# Nanobody mutations at a mixed aromatic and charged methyltransferase surface

This site on a SAM-dependent methyltransferase from unclassified Flavobacteriales intersperses aromatic and aliphatic side chains with charged ones. A binder has to cover the nonpolar surface without leaving nearby charges cut off from both water and a partner.

Target sequence: MEKSKMKKMKWFENWFDSKYYQILYKNRNQEEAKLLIDNLINKFKPNKYSCFLDLCCGNGRHATYLNKQGFKVDGVDLSDKSLNIARKNKNQNLNFYCEDMREYVKNNKYDFILNLFTSFGYFETKQDNLRVIKNSCKSLKINGYFIIDFFNSEIIKKNIIEKEIKIINDIIFKINKSYDKEFIYKQIEINDKGSKYTFTEKVRLLNKSSFIDLSKGLNLRLEETFGDYYLNPFNELNSDRLIIVFKKINNYE

Starting nanobody (VHH) sequence: QLQLVESGGGLVQAGGSLRLSCTASGFTFRMGWFRQGPGKEREFVASIYAYGGGTNYADSVKGRFTISRDNAKNTLYLQMNSLKSEDTAVYYCAAFSLFPIFGGGPGYDVDSWGKGTRVTVSS

The two are predicted to dock like this:
């Protein structure tokens, strides 16, 4: 086990597992996730034998929801803690693997690969992003779909609220937001009855052309772009999401 | 900071209707309503996107409640019909964050809350 690789991942593991993360985001609910998944199913109409990969699946709630709809689902995540939760729902058609999505490949296995809810944005380098897309292409069947749900970077930059203070359960969260050419940052300074902590959320800025460039030279065709979980067409000025659908094509199409 | 002010709460008999309003101090792309019943956790009710992006409803209110917004007035509405005693709650206006969150899966991250308006449904 490489200690430098473990150290590079400690900052978001520490934030992710902190009670303050859970307190700050306590009003998160799953209805928006169900909405997106339901609309994708209604649009693409996967057959009952379709095999899905939930790439960066977290605690497996969405992979489990897909499985309950009748599909075969594999979930992949780097956090063994999250996957221990996910595995409570494991069955013959729902499996979870503790793997890095930069390394995970199952040649020609999946009809659908989903990378939903902004999970694509935490890699340090553009080469990491390229590796993920290339490996996802290898893991797709011909005519399979790779679907990426990301934020609309232009809307976030245009509408950034740089400073805010939230008080939750007598805990003070001072939030500072900024961006540079490559990343958006959310610095969270916490005062919990005199105990002080600082965490930073950091997400890479990617746009539509970024994803298209990453797909160049691969057997992936851009099929659709959607701007929200209702699958309305993407509009860079008005959409809060960027949902990109790639289709794996064969060399003879 | 975005400020949200609710109004329109009150006492109403079961089967009746109420219309809630929420005025925001500025524009945001995604707004919604949550509610907190006696002794319960705050729960999602409905959300709406700007620019015709669509609406979402909790199963418990689907078909009875209608969310709408007036972007020019920065005002959010909730039309509540066929009210039931279980709809008794403090209703909160919410503005959802556009800023991404790491991990933990999807969800509504709320940037701003109103102070709430009470709805009491009597039998």
């Amino acid at each position: 086990m490489e200690k430098s690789k473990m150290k590079k991942m400690k900052w978001f593991e520490n934030w992710f597992d902190s009670k303050y993360y859970q307190i700050l985001y306590k009003n998160r609910n799953q209805e928006e996730a169900k909405l997106l998944i339901d609309n994708l199913i209604n649009k693409f109409k996967p057959n009952k034998y379709s095999c899905f990969l939930d790439l960066c699946c977290g605690n497996g709630r969405h992979a489990t929801y897909l499985n309950k709809q009748g599909f075969k689902v594999d979930g992949v995540d780097l956090s063994d803690k999250s996957l221990n939760i996910a595995r409570k729902n494991k069955n013959q058609n729902l499996n979870f693997y503790c793997e890095d999505m930069r390394e995970y490949v199952k040649n020609n296995k999946y009809d659908f690969i989903l990378n939903l809810f902004t999970s694509f944005g935490y890699f340090e380098t553009k080469q990491d992003n390229l590796r993920v897309i290339k490996n996802s292409c290898k893991s797709l069947k011909i005519n399979g779909y790779f679907i990426i749900d990301f934020f609309n970077s232009e809307i976030i930059k245009k509408n950034i609220i740089e400073k805010e203070i939230k008080i939750i359960n007598d805990i003070i969260f001072k939030i500072n937001k900024s961006y540079d050419k490559e990343f958006i940052y959310k610095q969270i300074e916490i005062n919990d009855k005199g105990s002080k902590y600082t965490f930073t959320e950091k997400v890479r800025l990617l746009n539509k052309s970024s994803f298209i460039d990453l797909s160049k030279g691969l057997n992936l065709r851009l099929e659709e772009t959607f701007g929200d979980y209702y699958l309305n067409p993407f509009n860079e000025l008005n959409s809060d999401r960027l949902i990109i659908v790639f289709k794996k094509i064969n060399n003879y199409e | 900071q975005l400020q949200l002010v609710e109004s329109g709460g009150g006492l109403v008999q079961a089967g009746g209707s109420l219309r809630l309003s929420c005025t925001a101090s500025g524009f945001t792309f995604r707004m919604g309503w949550f509610r907190q019943g006696p002794g319960k956790e705050r729960e999602f009710v409905a959300s709406i996107y700007a620019y015709g992006g669509g609406t979402n409803y909790a199963d418990s209110v689907k078909g009875r409640f209608t969310i709408s917004r007036d972007n020019a007035k920065n005002t959010l509405y909730l039309q509540m019909n066929s009210l039931k005693s279980e709809d008794t709650a403090v209703y909160y206006c919410a503005a959802f964050s556009l800023f991404p969150i790491f991990g933990g899966g999807p969800g509504y991250d709320v940037d701003s809350w109103g102070k709430g308006t009470r709805v009491t449904v009597s039998s």

All structures and effects on binding are computed, not measured, and reflect how a predictive model rates each interface. Residues are numbered sequentially along each chain, without an antibody numbering scheme.

## 1. Phe102Leu

Phe102Leu is predicted to boost binding over the starting design and is carried forward. The binder's phenylalanine lies against target Tyr122, Glu201, Lys202 and Val203. Leucine keeps all but Lys202, adds target Phe16 and forms a backbone hydrogen bond to target Tyr21.

Binder Phe29, Leu98 and Pro100 also gain packing, while Gly53, Gly103 and Gly104 lose backbone hydrogen bonds. The smaller, more flexible side chain may let the loop settle better among the target's aromatic rings.

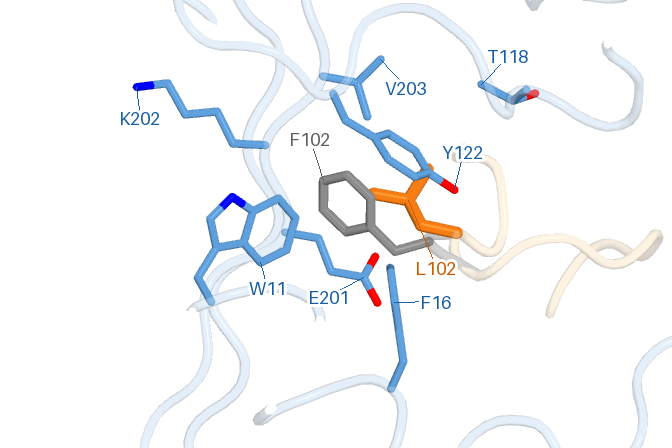
Phe102Leu, with the old side chain in gray, the new one in orange and target residues including Phe16, Tyr122 and Val203 in blue. Each close-up shows one of several predicted models, with close polar atoms joined by dashes; the discussion ignores those that don't recur across predictions.

## 2. Phe99Leu

Phe99Leu scores above the best design so far and is retained. Phenylalanine touches target Ile156, Ile160, Ile184, Lys177 and Lys186. Leucine keeps Ile156 and Ile184 and trades the rest for target Phe151. A compact aliphatic group plausibly fits this hydrophobic patch better than a ring extending toward the lysines. Binder Gly104 also regains its backbone hydrogen bond to target Arg28.

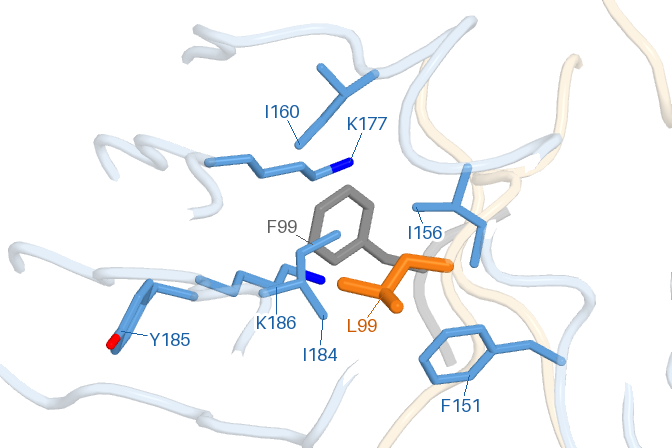
Phe99Leu beside target Phe151, Ile156, Lys177, Ile184 and Lys186.

## 3. Arg30Phe

With Arg30Phe, the nanobody is far less likely to bind, by the model, and the mutation is dropped. Arginine forms salt bridges with target Glu32 and Asp240, which a neutral ring cannot replace. The variant has no reliable placement on the target, so lost charge pairing is an inference from the earlier contacts.

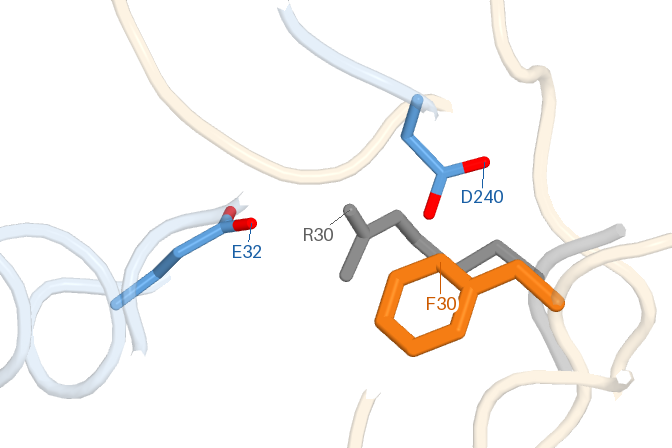
Arg30Phe with target Glu32 and Asp240.

## 4. Leu102Gly

Leu102Gly is predicted to diminish binding sharply, so leucine stays. Its side chain rests against target Phe16, Tyr122 and Val203, whereas the glycine variant cannot be positioned with confidence. Removing the side chain probably empties this nonpolar pocket and loosens a loop that already has glycines at binder positions 103 to 105.

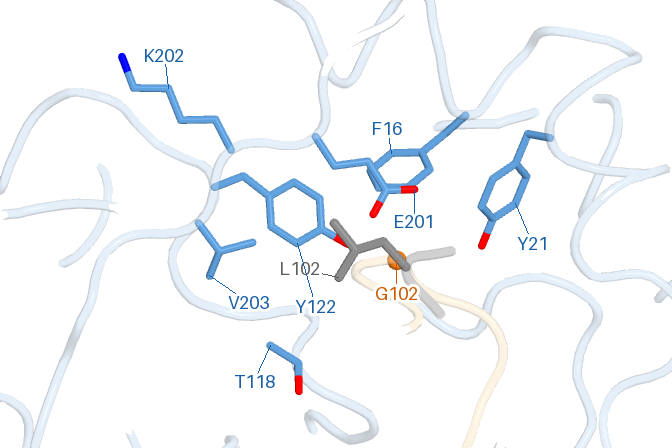
Leu102Gly among target Phe16, Tyr21, Tyr122 and Val203.

## 5. Leu102Phe

Leu102Phe, which restores the starting residue with Leu99 now present, scores below the best design so far and is not kept. The ring touches target Tyr122, Glu201 and Val203 but gives up the Phe16 contact and the backbone hydrogen bond to Tyr21. The penalty is smaller than for glycine, suggesting that phenylalanine fills the pocket, though imperfectly.

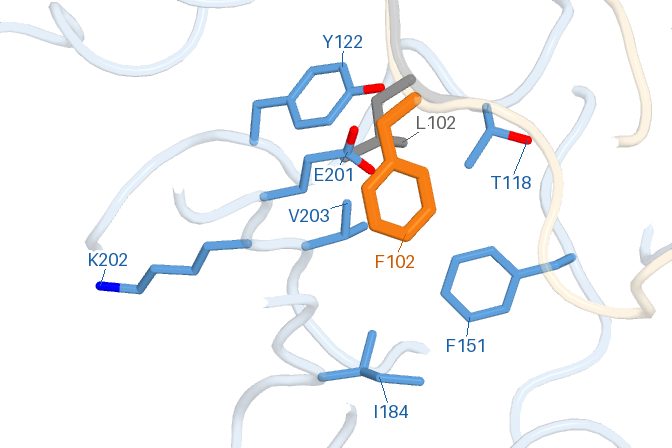
Leu102Phe near target Tyr122, Glu201 and Val203.

## 6. Ser47Gln and Asp109Leu

Together, Ser47Gln and Asp109Leu score far below the best design so far, and both are discarded. Binder Ser47 only grazes target Asn29 and Glu32, while Asp109 lies against target Tyr25 and forms a salt bridge with Lys166. No dependable complex emerges for the variant. Losing the salt bridge is a plausible cause, but crowding by the longer glutamine cannot be excluded.

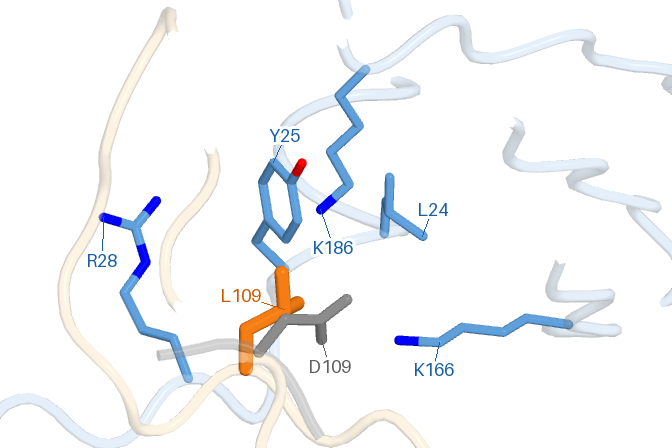
Asp109Leu, overlaid on the earlier design's pose, with target Tyr25, Lys166 and Lys186.

## 7. Pro100Phe and Ile101Gly

Combining Pro100Phe with Ile101Gly is predicted to diminish binding greatly, and neither is retained. Proline contacts target Thr118 and Phe151, and isoleucine sits against target Tyr21, Tyr25 and Arg28. The new contacts are uncertain because the variant finds no convincing position. The pair removes both a backbone constraint and a branched hydrophobic group, and either loss could disorder the loop.

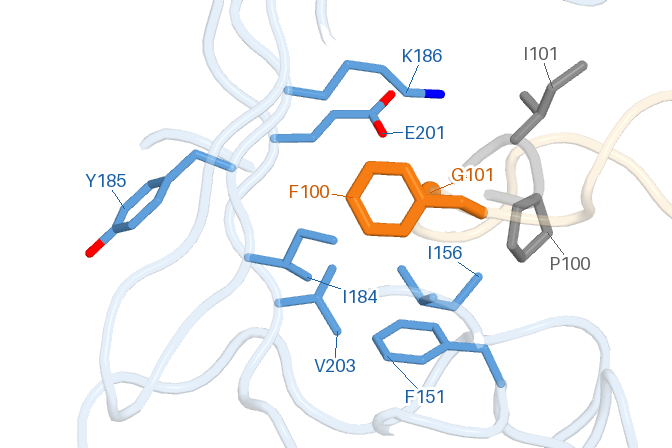
Pro100Phe and Ile101Gly with target Phe151, Ile156, Ile184 and Val203.

## 8. Leu99Thr

Leu99Thr makes the nanobody much less likely to bind, by the model, and leucine remains. Threonine touches target Lys177 and Lys186 in place of Phe151, Ile156 and Ile184. Binder Leu98 also loses target Ile155, and binder Leu102 and Gly103 lose target Tyr122. Threonine seems too short and polar for a patch that both leucine and phenylalanine reach.

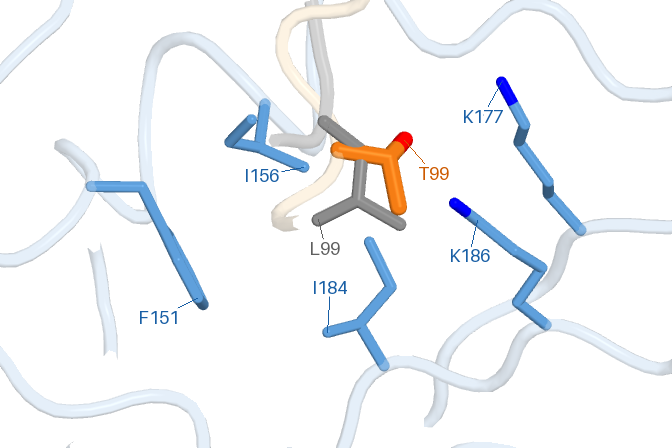
Leu99Thr among target Phe151, Ile156, Lys177, Ile184 and Lys186.

## 9. Arg30Gly and Ile101Leu

The variant carrying Arg30Gly and Ile101Leu scores far below the best design so far and is set aside. Its bound arrangement is unresolved. Glycine cannot form arginine's salt bridges to target Glu32 and Asp240, and leucine alters the shape presented to target Tyr21, Tyr25 and Arg28. Trial 3 suggests that losing arginine could suffice, but the separate effect of Ile101Leu is unknown.

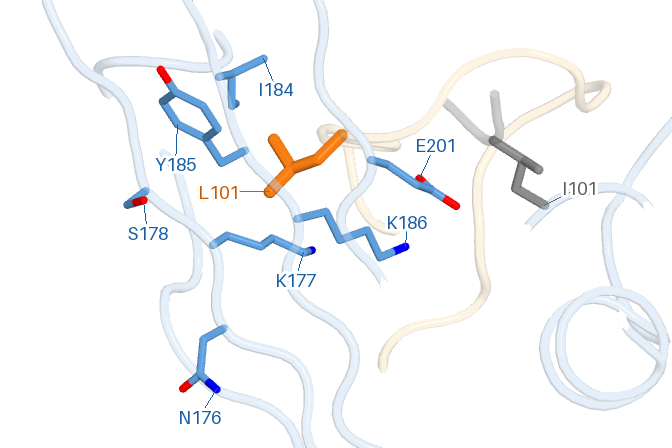
Ile101Leu, superimposed on the earlier design's pose, with target Lys177, Ile184, Lys186 and Glu201.

## 10. Leu102Ile

Leu102Ile is predicted to diminish binding substantially and is not adopted. Isoleucine preserves leucine's contacts with target Phe16, Tyr122 and Val203 and the backbone hydrogen bond to Tyr21, and it adds Glu201. Elsewhere, binder Asn56 loses contact with target Glu31. These small differences do not explain so large a drop, although branching next to the backbone might strain the loop.

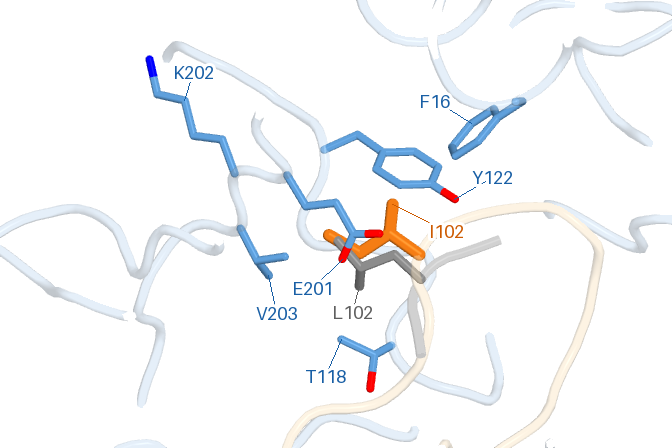
Leu102Ile beside target Phe16, Tyr122, Glu201 and Val203.

## 11. Tyr108Gln and Asp109Gln

With Tyr108Gln and Asp109Gln, the design is far less likely to bind, by the model, so both are dropped. Binder Gln108 keeps the backbone hydrogen bond with target Asn29 but loses tyrosine's hydrogen bonds to Asp240 and Arg241. Binder Gln109 stays against target Tyr25 but exchanges the Lys166 salt bridge for a hydrogen bond to Lys186.

New contacts from binder Asn56 and Leu99 do not compensate. Tyrosine's reach, aspartate's charge or both may matter.

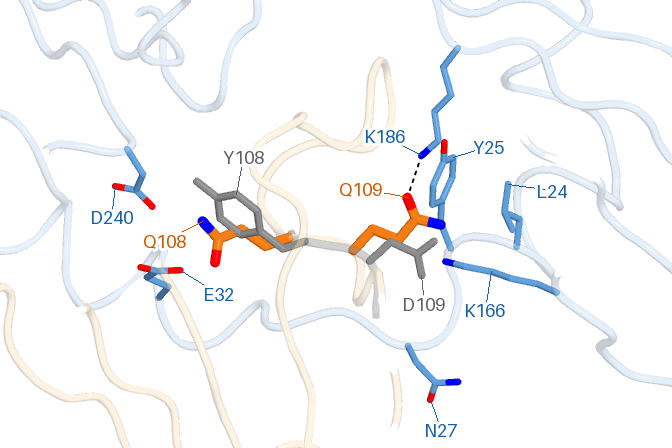
Tyr108Gln and Asp109Gln with target Tyr25, Lys166, Lys186 and Asp240.

## 12. Gly53Met

Gly53Met scores below the best design so far, and glycine stays. Glycine sits at the rim, just brushing target Tyr230 and Asn232, and methionine only skims Tyr230. Binder Tyr49 gains a hydrogen bond and packing with target Glu32, while binder Leu98 loses target Ile155. The contacts give no clear cause, though the added nonpolar side chain appears to find little to cover.

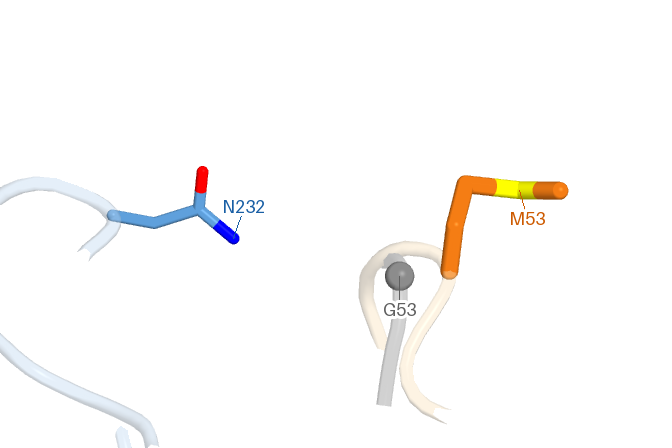
Gly53Met near target Asn232.

## 13. Val110Leu

Val110Leu is predicted to diminish binding severely and is not carried forward. Valine's contact is a backbone hydrogen bond to target Lys166, which leucine could in principle keep, yet the variant yields no trustworthy complex. The contacts leave this unexplained, but valine's shape may help hold the backbone in position.

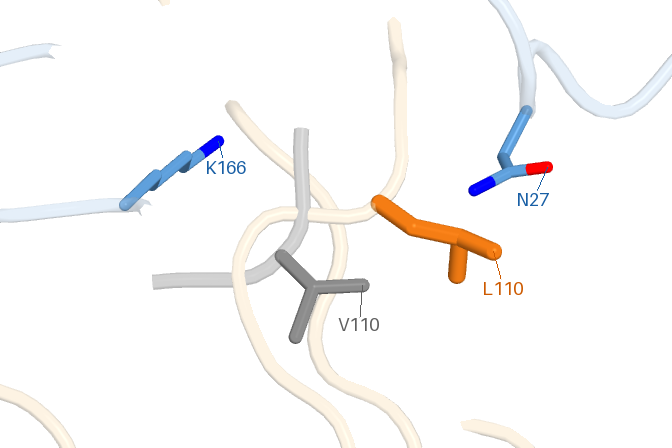
Val110Leu with target Asn27 and Lys166.

## 14. Tyr49Trp and Asn56Tyr

Tyr49Trp and Asn56Tyr together are predicted to boost binding greatly, and both are kept. Tryptophan preserves tyrosine's contacts with target Ser239 and Asp240 and its hydrogen bond to the Asn238 backbone, while also reaching Ile155. At binder position 56, asparagine touches target Glu31, whereas tyrosine lies against Glu32, Leu35 and Tyr229.

Binder Pro106 exchanges target His62 for Glu32, and binder Arg30 loses its salt bridge to Glu32. The larger side chains probably bury enough nonpolar surface to outweigh that loss, but neither mutation can be credited alone.

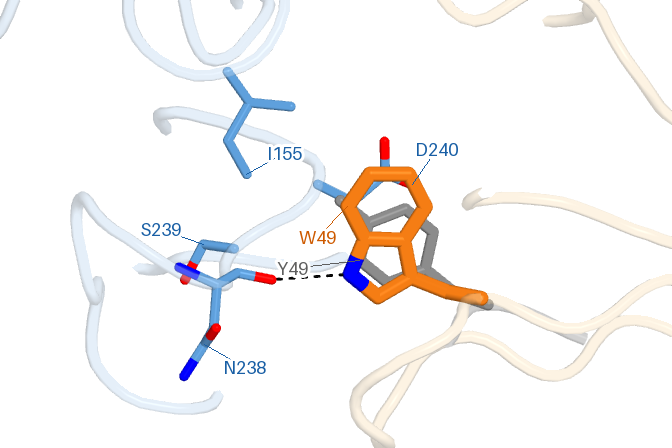
Tyr49Trp beside target Ile155, Asn238, Ser239 and Asp240.

## The top-ranked design

The best design overall carries Tyr49Trp, Asn56Tyr, Phe99Leu and Phe102Leu. By the model, it is far more likely to bind than the starting nanobody.

Final sequence: QLQLVESGGGLVQAGGSLRLSCTASGFTFRMGWFRQGPGKEREFVASIWAYGGGTYYADSVKGRFTISRDNAKNTLYLQMNSLKSEDTAVYYCAAFSLLPILGGGPGYDVDSWGKGTRVTVSS

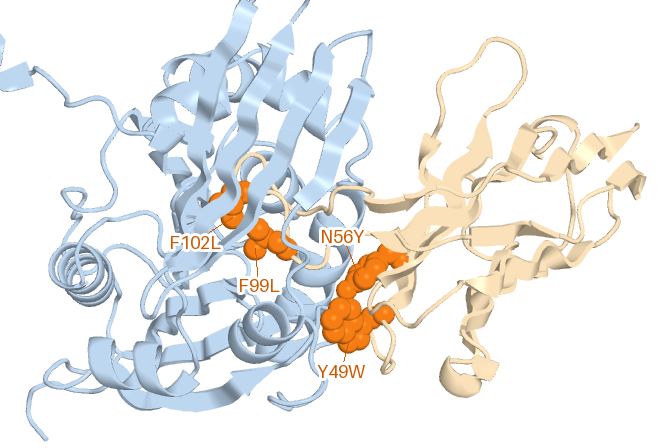
The whole final complex, with the target in pale blue, the binder in pale orange and side chains that differ from the start as orange spheres.

## What this target wants from a binder

The predictions favor a closely fitted hydrophobic loop at binder positions 98 to 102. Leucine is preferred at 99, against target Ile156 and Ile184, and at 102, against target Phe16, Tyr122 and Val203. They also favor keeping binder Pro100 and Ile101 and adding the aromatic Trp49 and Tyr56, although the evidence for these comes from paired mutations.

Around this core, the predictions favor complementary polar groups: binder Arg30 facing target Asp240 and, less certainly, binder Tyr108 facing target Asp240 and Arg241 and binder Asp109 facing target Lys166.

They disfavor removing those charges, placing a small polar residue at binder position 99, using glycine or phenylalanine at 102, or adding methionine at 53. Even the conservative Leu102Ile and Val110Leu carry large predicted penalties, so side-chain shape appears to matter alongside hydrophobicity.